Designing an antibody Fv against a Gp49 family protein

The binder covers a surface of helices and a strand on a Gp49 family protein from Pseudomonadota. The strand offers phenylalanines and backbone hydrogen-bonding groups, while one helix is rich in glutamate and arginine. Nothing here has been made or tested, so structures and binding effects alike are computed.

Target sequence: MLNDQAVEQEIQEKGLTAPRVTVDHIFSMMNRVSFFFSQPAGTTSTFCHAYLDQKFYLATGHSACVSPENFDAELGRTIAERNVREQVSKRLWELEGYRLYAQLNGEKPIT

Starting design: VH: DVQLQESGPSLVKPSQTLSLTCSVTGDSVTRGYWSWIRKFPGNRLEYMGYVNFDGQTFYNPSLKSRISITRDTSKNQYYLDLNSVTTEDTATYYCANLNNFYWGQGTLVTVSA VL: DIVLTQSPATLSVTPGNSVSLSCRASQSIKYYLHWYQQKSHESPRLLIKYARARESGIPSRFSGSGSGTDFTLSINSVETEDFGMYFCQQGFLLLATFGGGTKLEIK

Predicted starting complex, target first:
Amino acid sequence: MLNDQAVEQEIQEKGLTAPRVTVDHIFSMMNRVSFFFSQPAGTTSTFCHAYLDQKFYLATGHSACVSPENFDAELGRTIAERNVREQVSKRLWELEGYRLYAQLNGEKPIT
Amino acid sequence: DVQLQESGPSLVKPSQTLSLTCSVTGDSVTRGYWSWIRKFPGNRLEYMGYVNFDGQTFYNPSLKSRISITRDTSKNQYYLDLNSVTTEDTATYYCANLNNFYWGQGTLVTVSA
Amino acid sequence: DIVLTQSPATLSVTPGNSVSLSCRASQSIKYYLHWYQQKSHESPRLLIKYARARESGIPSRFSGSGSGTDFTLSINSVETEDFGMYFCQQGFLLLATFGGGTKLEIK
Repeated sequence: MLNDQAVEQEIQEKGLTAPRVTVDHIFSMMNRVSFFFSQPAGTTSTFCHAYLDQKFYLATGHSACVSPENFDAELGRTIAERNVREQVSKRLWELEGYRLYAQLNGEKPIT
Repeated sequence: DVQLQESGPSLVKPSQTLSLTCSVTGDSVTRGYWSWIRKFPGNRLEYMGYVNFDGQTFYNPSLKSRISITRDTSKNQYYLDLNSVTTEDTATYYCANLNNFYWGQGTLVTVSA
Repeated sequence: DIVLTQSPATLSVTPGNSVSLSCRASQSIKYYLHWYQQKSHESPRLLIKYARARESGIPSRFSGSGSGTDFTLSINSVETEDFGMYFCQQGFLLLATFGGGTKLEIK
């Protein structure tokens, strides 16, 4: 993630105060994200699945080794976690950006 | 208000299993990540591991062969078992949920003959 | 494994003076660095979360800065109740790690 604090400071310095999704808002949402792991038997793959509020799917991160002798379960979990955290951040920005857009443009609730 | 409270013996003999309970009120052990952390004499903190919302565990590699973290969702409790303890396991043990910054009060466990 | 190195190990200060405590990570942890104060026989008390966000109820003399690998906790005009241990913790990964601590003591 880029230097979000420097970007936030420049926004305030330029007086850009219209409604927007903030870095602090996304940080607060990251506390609601849960991660769980799976490692299919017979493979070197480790998956990390991320959910908001333990219900809403956000993303899946993956790690694997080409050579099976290089497989390490703990390293696999760490790599998959790092991968999914990058994806989750991007997805939350996209989802919250659309939610704000819809609010500002008066879009009707989905029935 | 979320509260975490450790309970268990304050003295354990070498080679035995150290067993602790964390009682959680104000939140559910079925949500998030529930951890054990210990502080050694000399003020070094060590993250021991967690049990998550789905019952999966992840342990500090230095403890992997000796540690077990479990939970009982009906009692809203989670547990630490540390096998084959030595005097080097003497520490203050905390239960914690670091994602929400919750800490128990800590319990001193002394391993001594 | 993400190693957090705190310095100095001990910092002696006369009340009223200002200090800075350092925490360095072995790899980038972006903003996911938290600061705690711990006094004898107490649990850790959260001071600063996400490198710069002061926790509710924490005096304004505490501030945090940094990102990536280098982080600083600053205490302006240290008061006698501020003496004790200070720890940094990375929340970048689920398996957390802690710094070795800085003891803040009266000079």

Numbering is sequential along each chain, not by an antibody scheme. Binder residues are marked heavy-chain or light-chain, and all others are the target's. Each step is made on, and compared with, the current lead, initially the starting design.

1. How do heavy-chain D54T and Q56F affect the favourability of binding? Prediction: It drops sharply, and the lead stands. Heavy-chain Gln56 lies against Phe36 and Phe37 and hydrogen-bonds to the Phe37 backbone. Phenylalanine's side chain cannot make that bond, but the variant has no reliable modelled pose to reveal the cause.

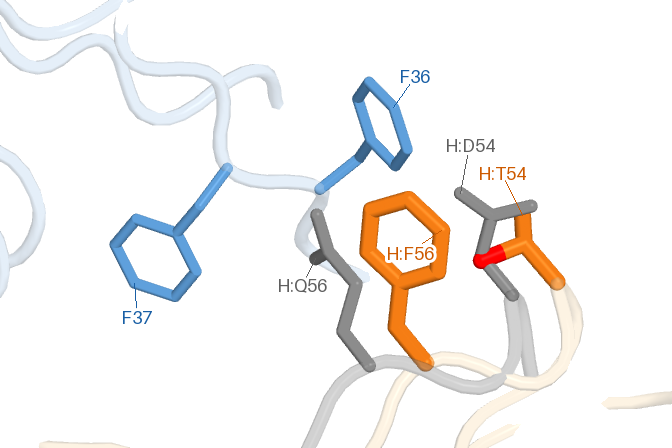
Heavy-chain Q56F and D54T are shown with old side chains gray, new ones orange, and target Phe36 and Phe37 blue. Only one of the repeated predictions is pictured each time, with dashes for its possible hydrogen bonds; the description keeps to bonds found in a majority of the models.

2. True or false: light-chain Y32W and Y50E strengthen binding? Prediction: False; binding weakens, and both are dropped. Light-chain Tyr50 rests on Phe27 and hydrogen-bonds to Asn31, while light-chain Tyr32 grazes Phe27 and Met30. The variant's placement is uncertain, but a charge may suit this hydrophobic patch poorly.

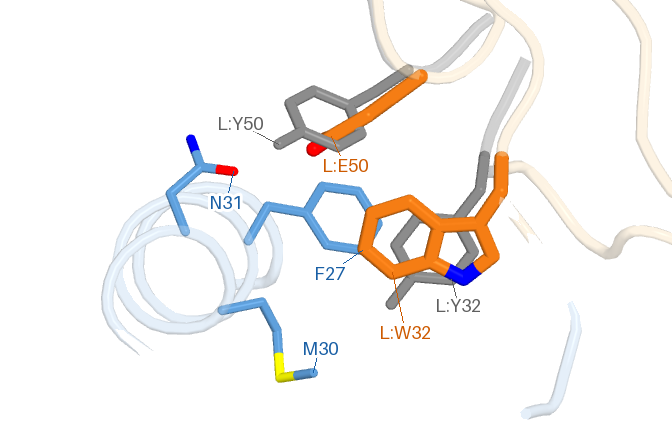
Light-chain Y50E and Y32W are overlaid on the earlier pose near target Phe27, Met30 and Asn31.

3. Do heavy-chain D54E and F58L help or hurt? Prediction: They hurt, so neither stays. Heavy-chain Phe58 lies against Glu74 and Arg77, and heavy-chain Asp54 brushes Phe36. Without a dependable structure for the variant, the loss is unexplained.

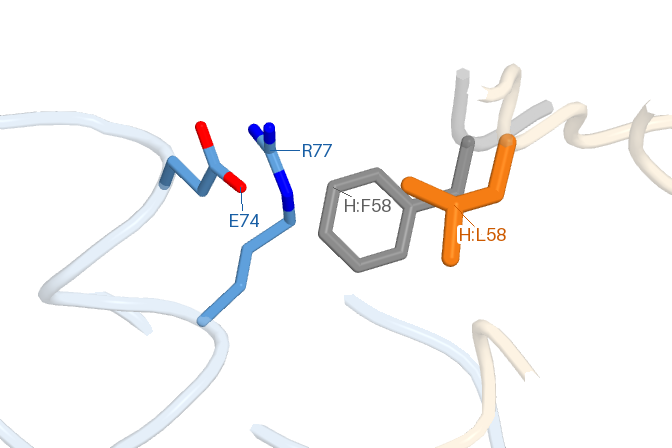
Heavy-chain F58L appears beside target Glu74 and Arg77.

4. Are heavy-chain N99Q and F101Y likely to strengthen binding? Prediction: Yes, and both join the lead. Heavy-chain Asn99 hardly reaches Asn31, whereas glutamine packs against it and hydrogen-bonds to the backbones of Asn31 and Val33. Its extra methylene plausibly supplies the reach, though heavy-chain Tyr101, newly grazing Asn31, may contribute.

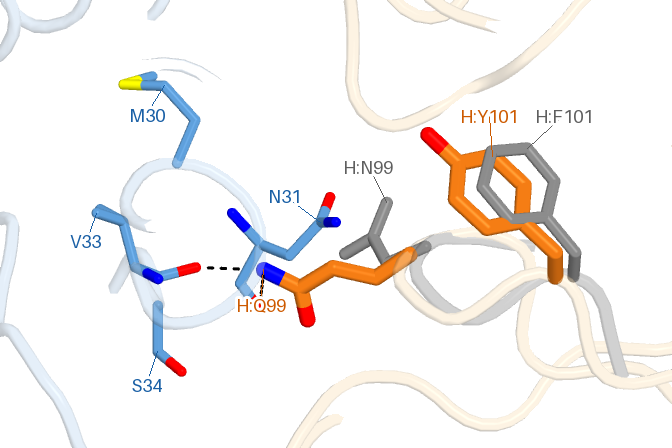
Heavy-chain N99Q and F101Y appear with target Met30, Asn31, Val33 and Ser34.

5. After light-chain Y50D, L93F and L94Y, does binding go down? Prediction: Yes, steeply, and all are discarded. Light-chain Leu94 nestles against Phe35, Phe37 and Glu81, where tyrosine may be too bulky. The ring covering Phe27 also goes, and the variant cannot be placed reliably.

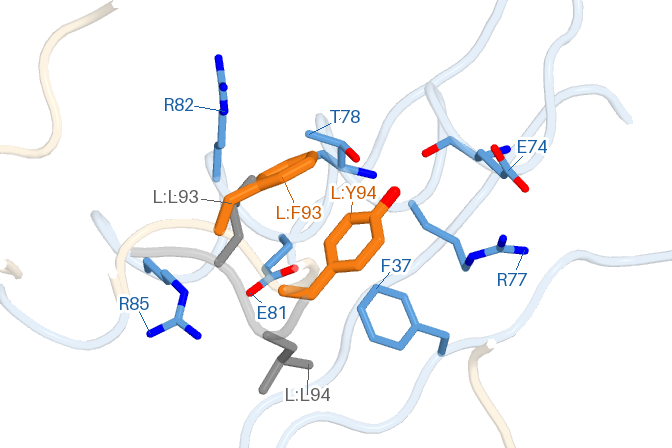
Light-chain L94Y and L93F are overlaid on the earlier pose near target Phe37, Thr78 and Glu81.

6. What verdict describes the binding consequence of heavy-chain Q99T with light-chain R52K and L94N? Prediction: Decline. It is large, so the lead stands. The new pose is uncertain, but threonine may be too short to reach the Asn31 and Val33 backbones, and asparagine too polar for Phe35 and Phe37.

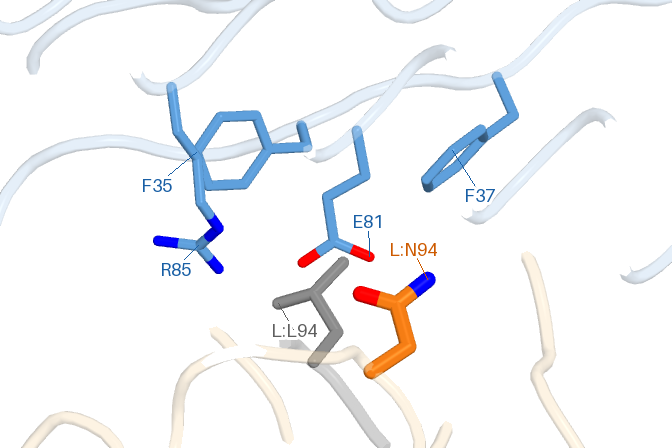
Light-chain L94N is overlaid on the earlier pose near target Phe35, Phe37 and Glu81.

7. How does binding respond to heavy-chain F58G and N100Q with light-chain L93F? Prediction: It becomes more favourable, and all three carry forward. Light-chain Phe93 keeps leucine's contacts with Thr78 and Glu81 and adds Arg82, while heavy-chain Gln100 just reaches Asn31. Heavy-chain Gly58 gives up packing against Arg77, so that ring seems dispensable here.

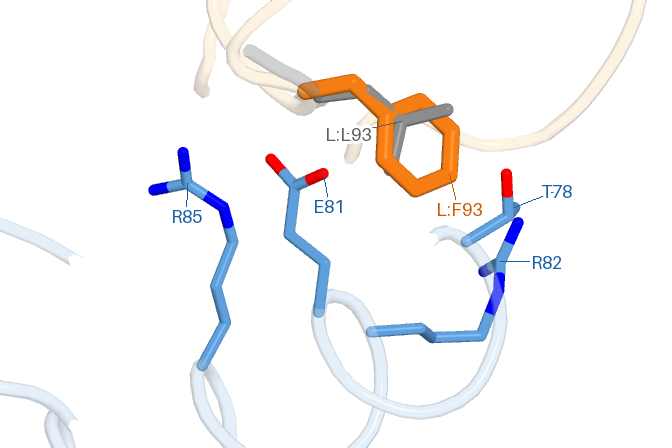
Light-chain L93F appears with target Thr78, Glu81, Arg82 and Arg85.

8. True or false: heavy-chain N52A and light-chain Y31F strengthen binding? Prediction: True, and this becomes the current lead. Without the hydroxyl, light-chain Phe31 loses a hydrogen bond to Asn3 and contact with Gln5, but keeps Phe27 and gains Met30, plausibly a better hydrophobic match. The alanine loses only a faint touch on Phe35. Nearby, heavy-chain Gln56 switches its hydrogen bond from Phe37 to Arg77.

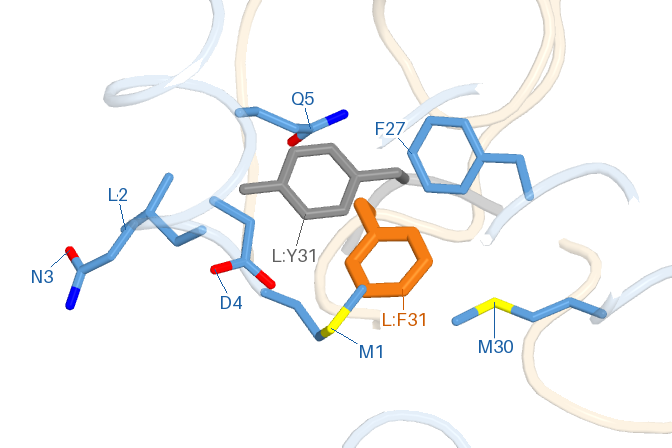
Light-chain Y31F appears with target Asn3, Gln5, Phe27 and Met30.

9. Does heavy-chain F53N with light-chain Q27R and Y50F help or hurt? Prediction: It hurts badly, and none is kept. Heavy-chain Phe53 spans Ser34, Phe35, Phe36 and Gln54, but asparagine covers only the last two. Light-chain Arg27 replaces a hydrogen bond to Arg82 with probable charge repulsion, and light-chain Phe50 loses the bond to Asn31.

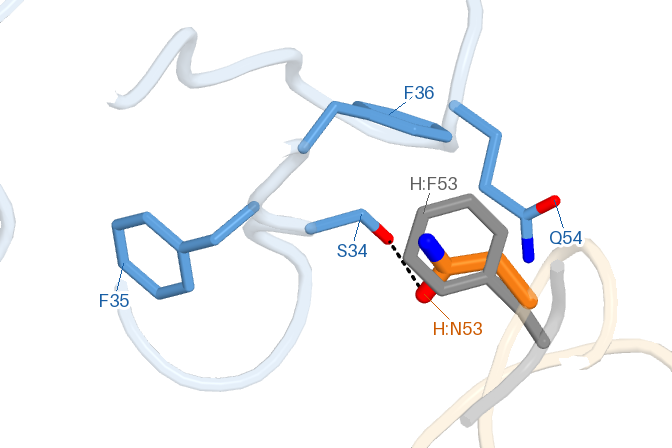
Heavy-chain F53N appears with target Ser34, Phe35, Phe36 and Gln54.

10. Are heavy-chain F53L and light-chain Y50F likely to strengthen binding? Prediction: No, they probably weaken it, and the lead stands. Leucine loses Phe35, and the backbone bonds from heavy-chain Thr30 and Gly32 to target Gln54 disappear. Light-chain Phe50 loses Met30 and the Asn31 hydrogen bond, so either mutation could be responsible.

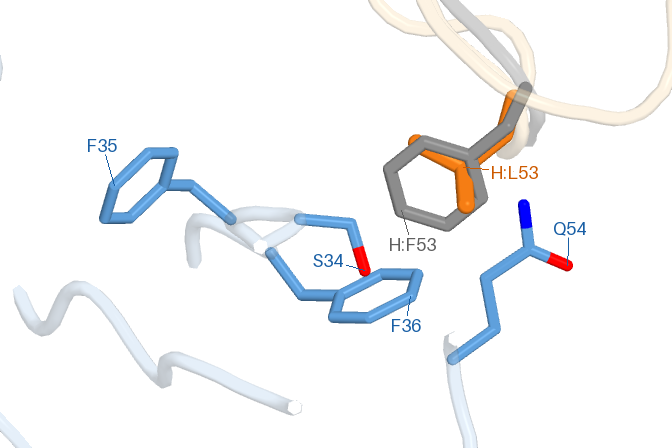
Heavy-chain F53L appears with target Ser34, Phe35, Phe36 and Gln54.

11. After heavy-chain Y101H and light-chain G91D, does binding go down? Prediction: Yes, greatly, so both are dropped. Histidine loses the hydrogen bond that heavy-chain Tyr101 makes to Asn31 in the current lead. Aspartate, like glycine, only skims Arg85, perhaps leaving its charge uncompensated.

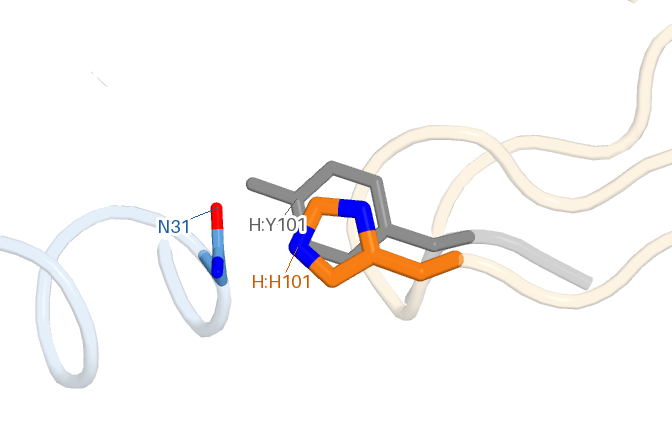
Heavy-chain Y101H appears beside target Asn31.

12. What do light-chain R52T and F93L mean for binding? Prediction: Improvement. Both are kept. Threonine retains contact with Gln5 and adds a hydrogen bond to it, while the restored leucine holds Thr78 and Glu81 but releases Arg82. That extra packing therefore seems unnecessary.

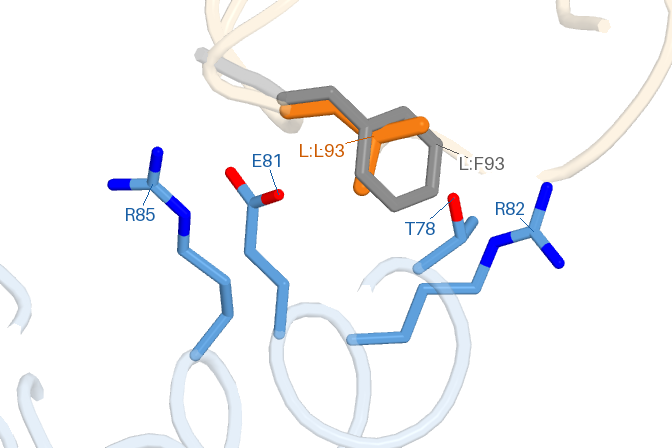
Light-chain F93L appears with target Thr78, Glu81, Arg82 and Arg85.

13. How do heavy-chain F53Y and light-chain L94I affect the favourability of binding? Prediction: It is essentially unaffected, and the lead stands. Isoleucine reproduces leucine's contacts with Phe35, Phe37 and Glu81. Tyrosine trades packing against Phe35 and Phe36 for a hydrogen bond to the Phe35 backbone, possibly an even exchange.

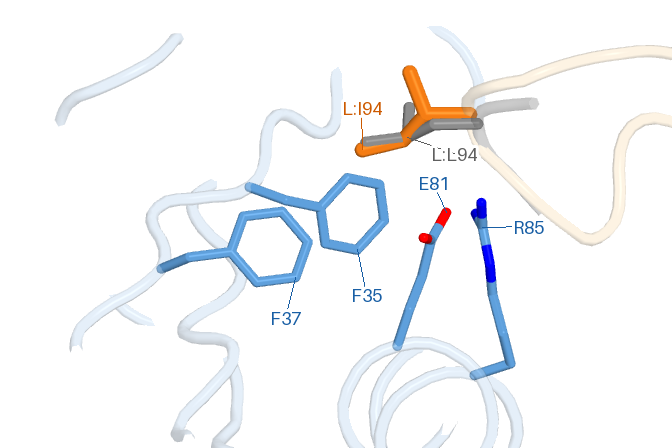
Light-chain L94I appears with target Phe35, Phe37, Glu81 and Arg85.

14. True or false: heavy-chain D54N and Q56D with light-chain G91A strengthen binding? Prediction: True, and all enter the lead. Heavy-chain Gln56 by now only brushes Phe37 and Arg77, whereas aspartate forms a salt bridge with Arg77. This pairing may explain the gain, though the other mutations, whose contacts stay faint, could share in it.

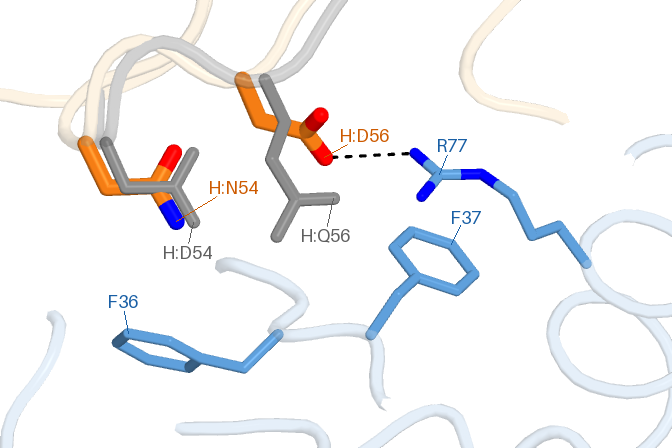
Heavy-chain Q56D and D54N appear with target Phe36, Phe37 and Arg77.

15. Do heavy-chain Y101F and light-chain L95P help or hurt? Prediction: They hurt severely and are discarded. Phenylalanine lacks tyrosine's hydroxyl for bonding to Asn31. Light-chain Leu95 has no lasting target contact, but proline could distort its loop. No trustworthy pose is available to settle the cause.

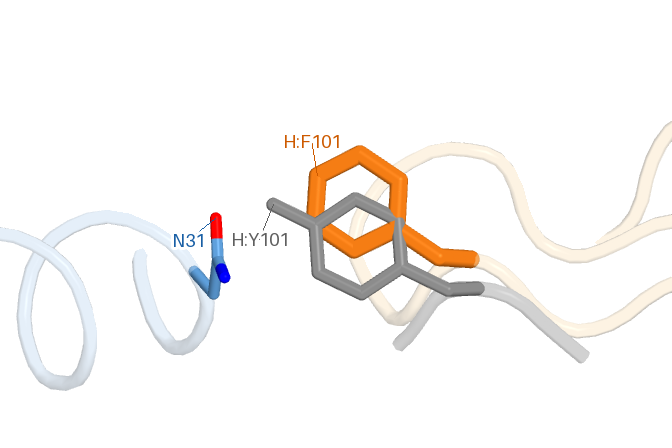
Heavy-chain Y101F is overlaid on the earlier pose beside target Asn31.

16. Is heavy-chain D56Q with light-chain A53T and L93T likely to strengthen binding? Prediction: No, it probably weakens it, and none stays. The Arg77 salt bridge disappears. The more polar threonines also make only glancing contact where alanine meets Phe27 and leucine meets Thr78 and Glu81.

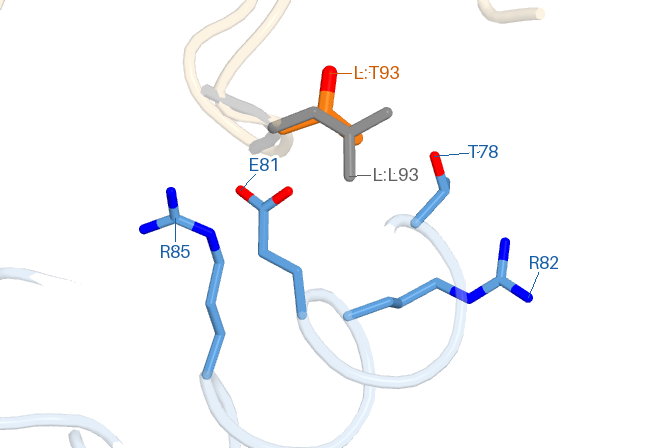
Light-chain L93T appears with target Thr78, Glu81, Arg82 and Arg85.

17. After heavy-chain Y33W with light-chain Q27W and F92D, does binding go down? Prediction: Yes, by a lot, and the lead stands. The tryptophans forfeit hydrogen bonds to the Phe35 backbone and Arg82, respectively. Light-chain Asp92 gains a salt bridge with Arg82 but loses packing against Arg85, and the new charge pair apparently cannot offset the combined losses.

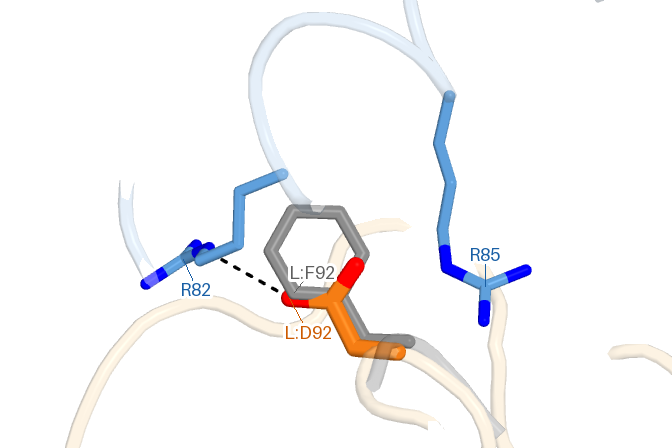
Light-chain F92D appears beside target Arg82 and Arg85.

The best design is the one from step 14, predicted to bind far better than the start. It carries heavy-chain N52A, D54N, Q56D, F58G, N99Q, N100Q and F101Y, and light-chain Y31F, R52T and G91A.

Final design: VH: DVQLQESGPSLVKPSQTLSLTCSVTGDSVTRGYWSWIRKFPGNRLEYMGYVAFNGDTGYNPSLKSRISITRDTSKNQYYLDLNSVTTEDTATYYCANLQQYYWGQGTLVTVSA VL: DIVLTQSPATLSVTPGNSVSLSCRASQSIKFYLHWYQQKSHESPRLLIKYATARESGIPSRFSGSGSGTDFTLSINSVETEDFGMYFCQQAFLLLATFGGGTKLEIK

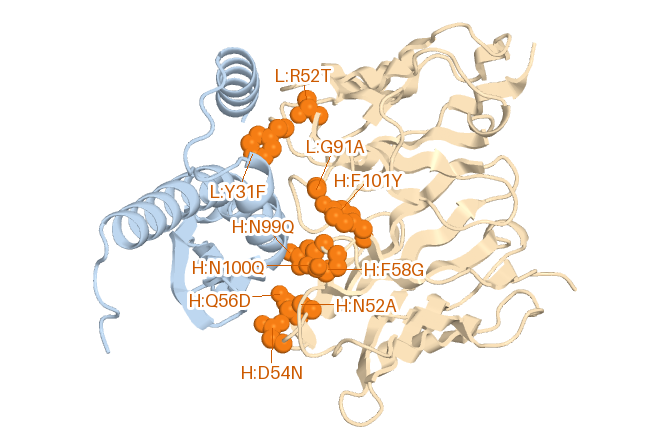
The final complex shows the target in pale blue and the binder in pale orange, with side chains that differ from the start as orange spheres.

What does this target want from a binder? Because the mutations come in groups, individual preferences are inferred. Along the strand, the predictions favor aromatic rings at heavy-chain 33 and 53, with tyrosine at the former, and leucine or isoleucine at light-chain 94. Over Phe27 and Met30, they favor light-chain Phe31 and Tyr50. That tyrosine also hydrogen-bonds to target Asn31, as do heavy-chain Gln99, Gln100 and Tyr101. Along the charged helix, they favor heavy-chain Asp56 opposite Arg77, neutral light-chain Gln27 beside Arg82, and hydrophobic side chains at light-chain 92 and 93.

The predictions argue against acids at light-chain 50, 91 or 92, a positive charge beside Arg82, smaller nonaromatic residues at heavy-chain 53, polar or oversized ones at light-chain 94, and proline at light-chain 95. They also disfavor removing the tyrosine hydroxyls near Asn31.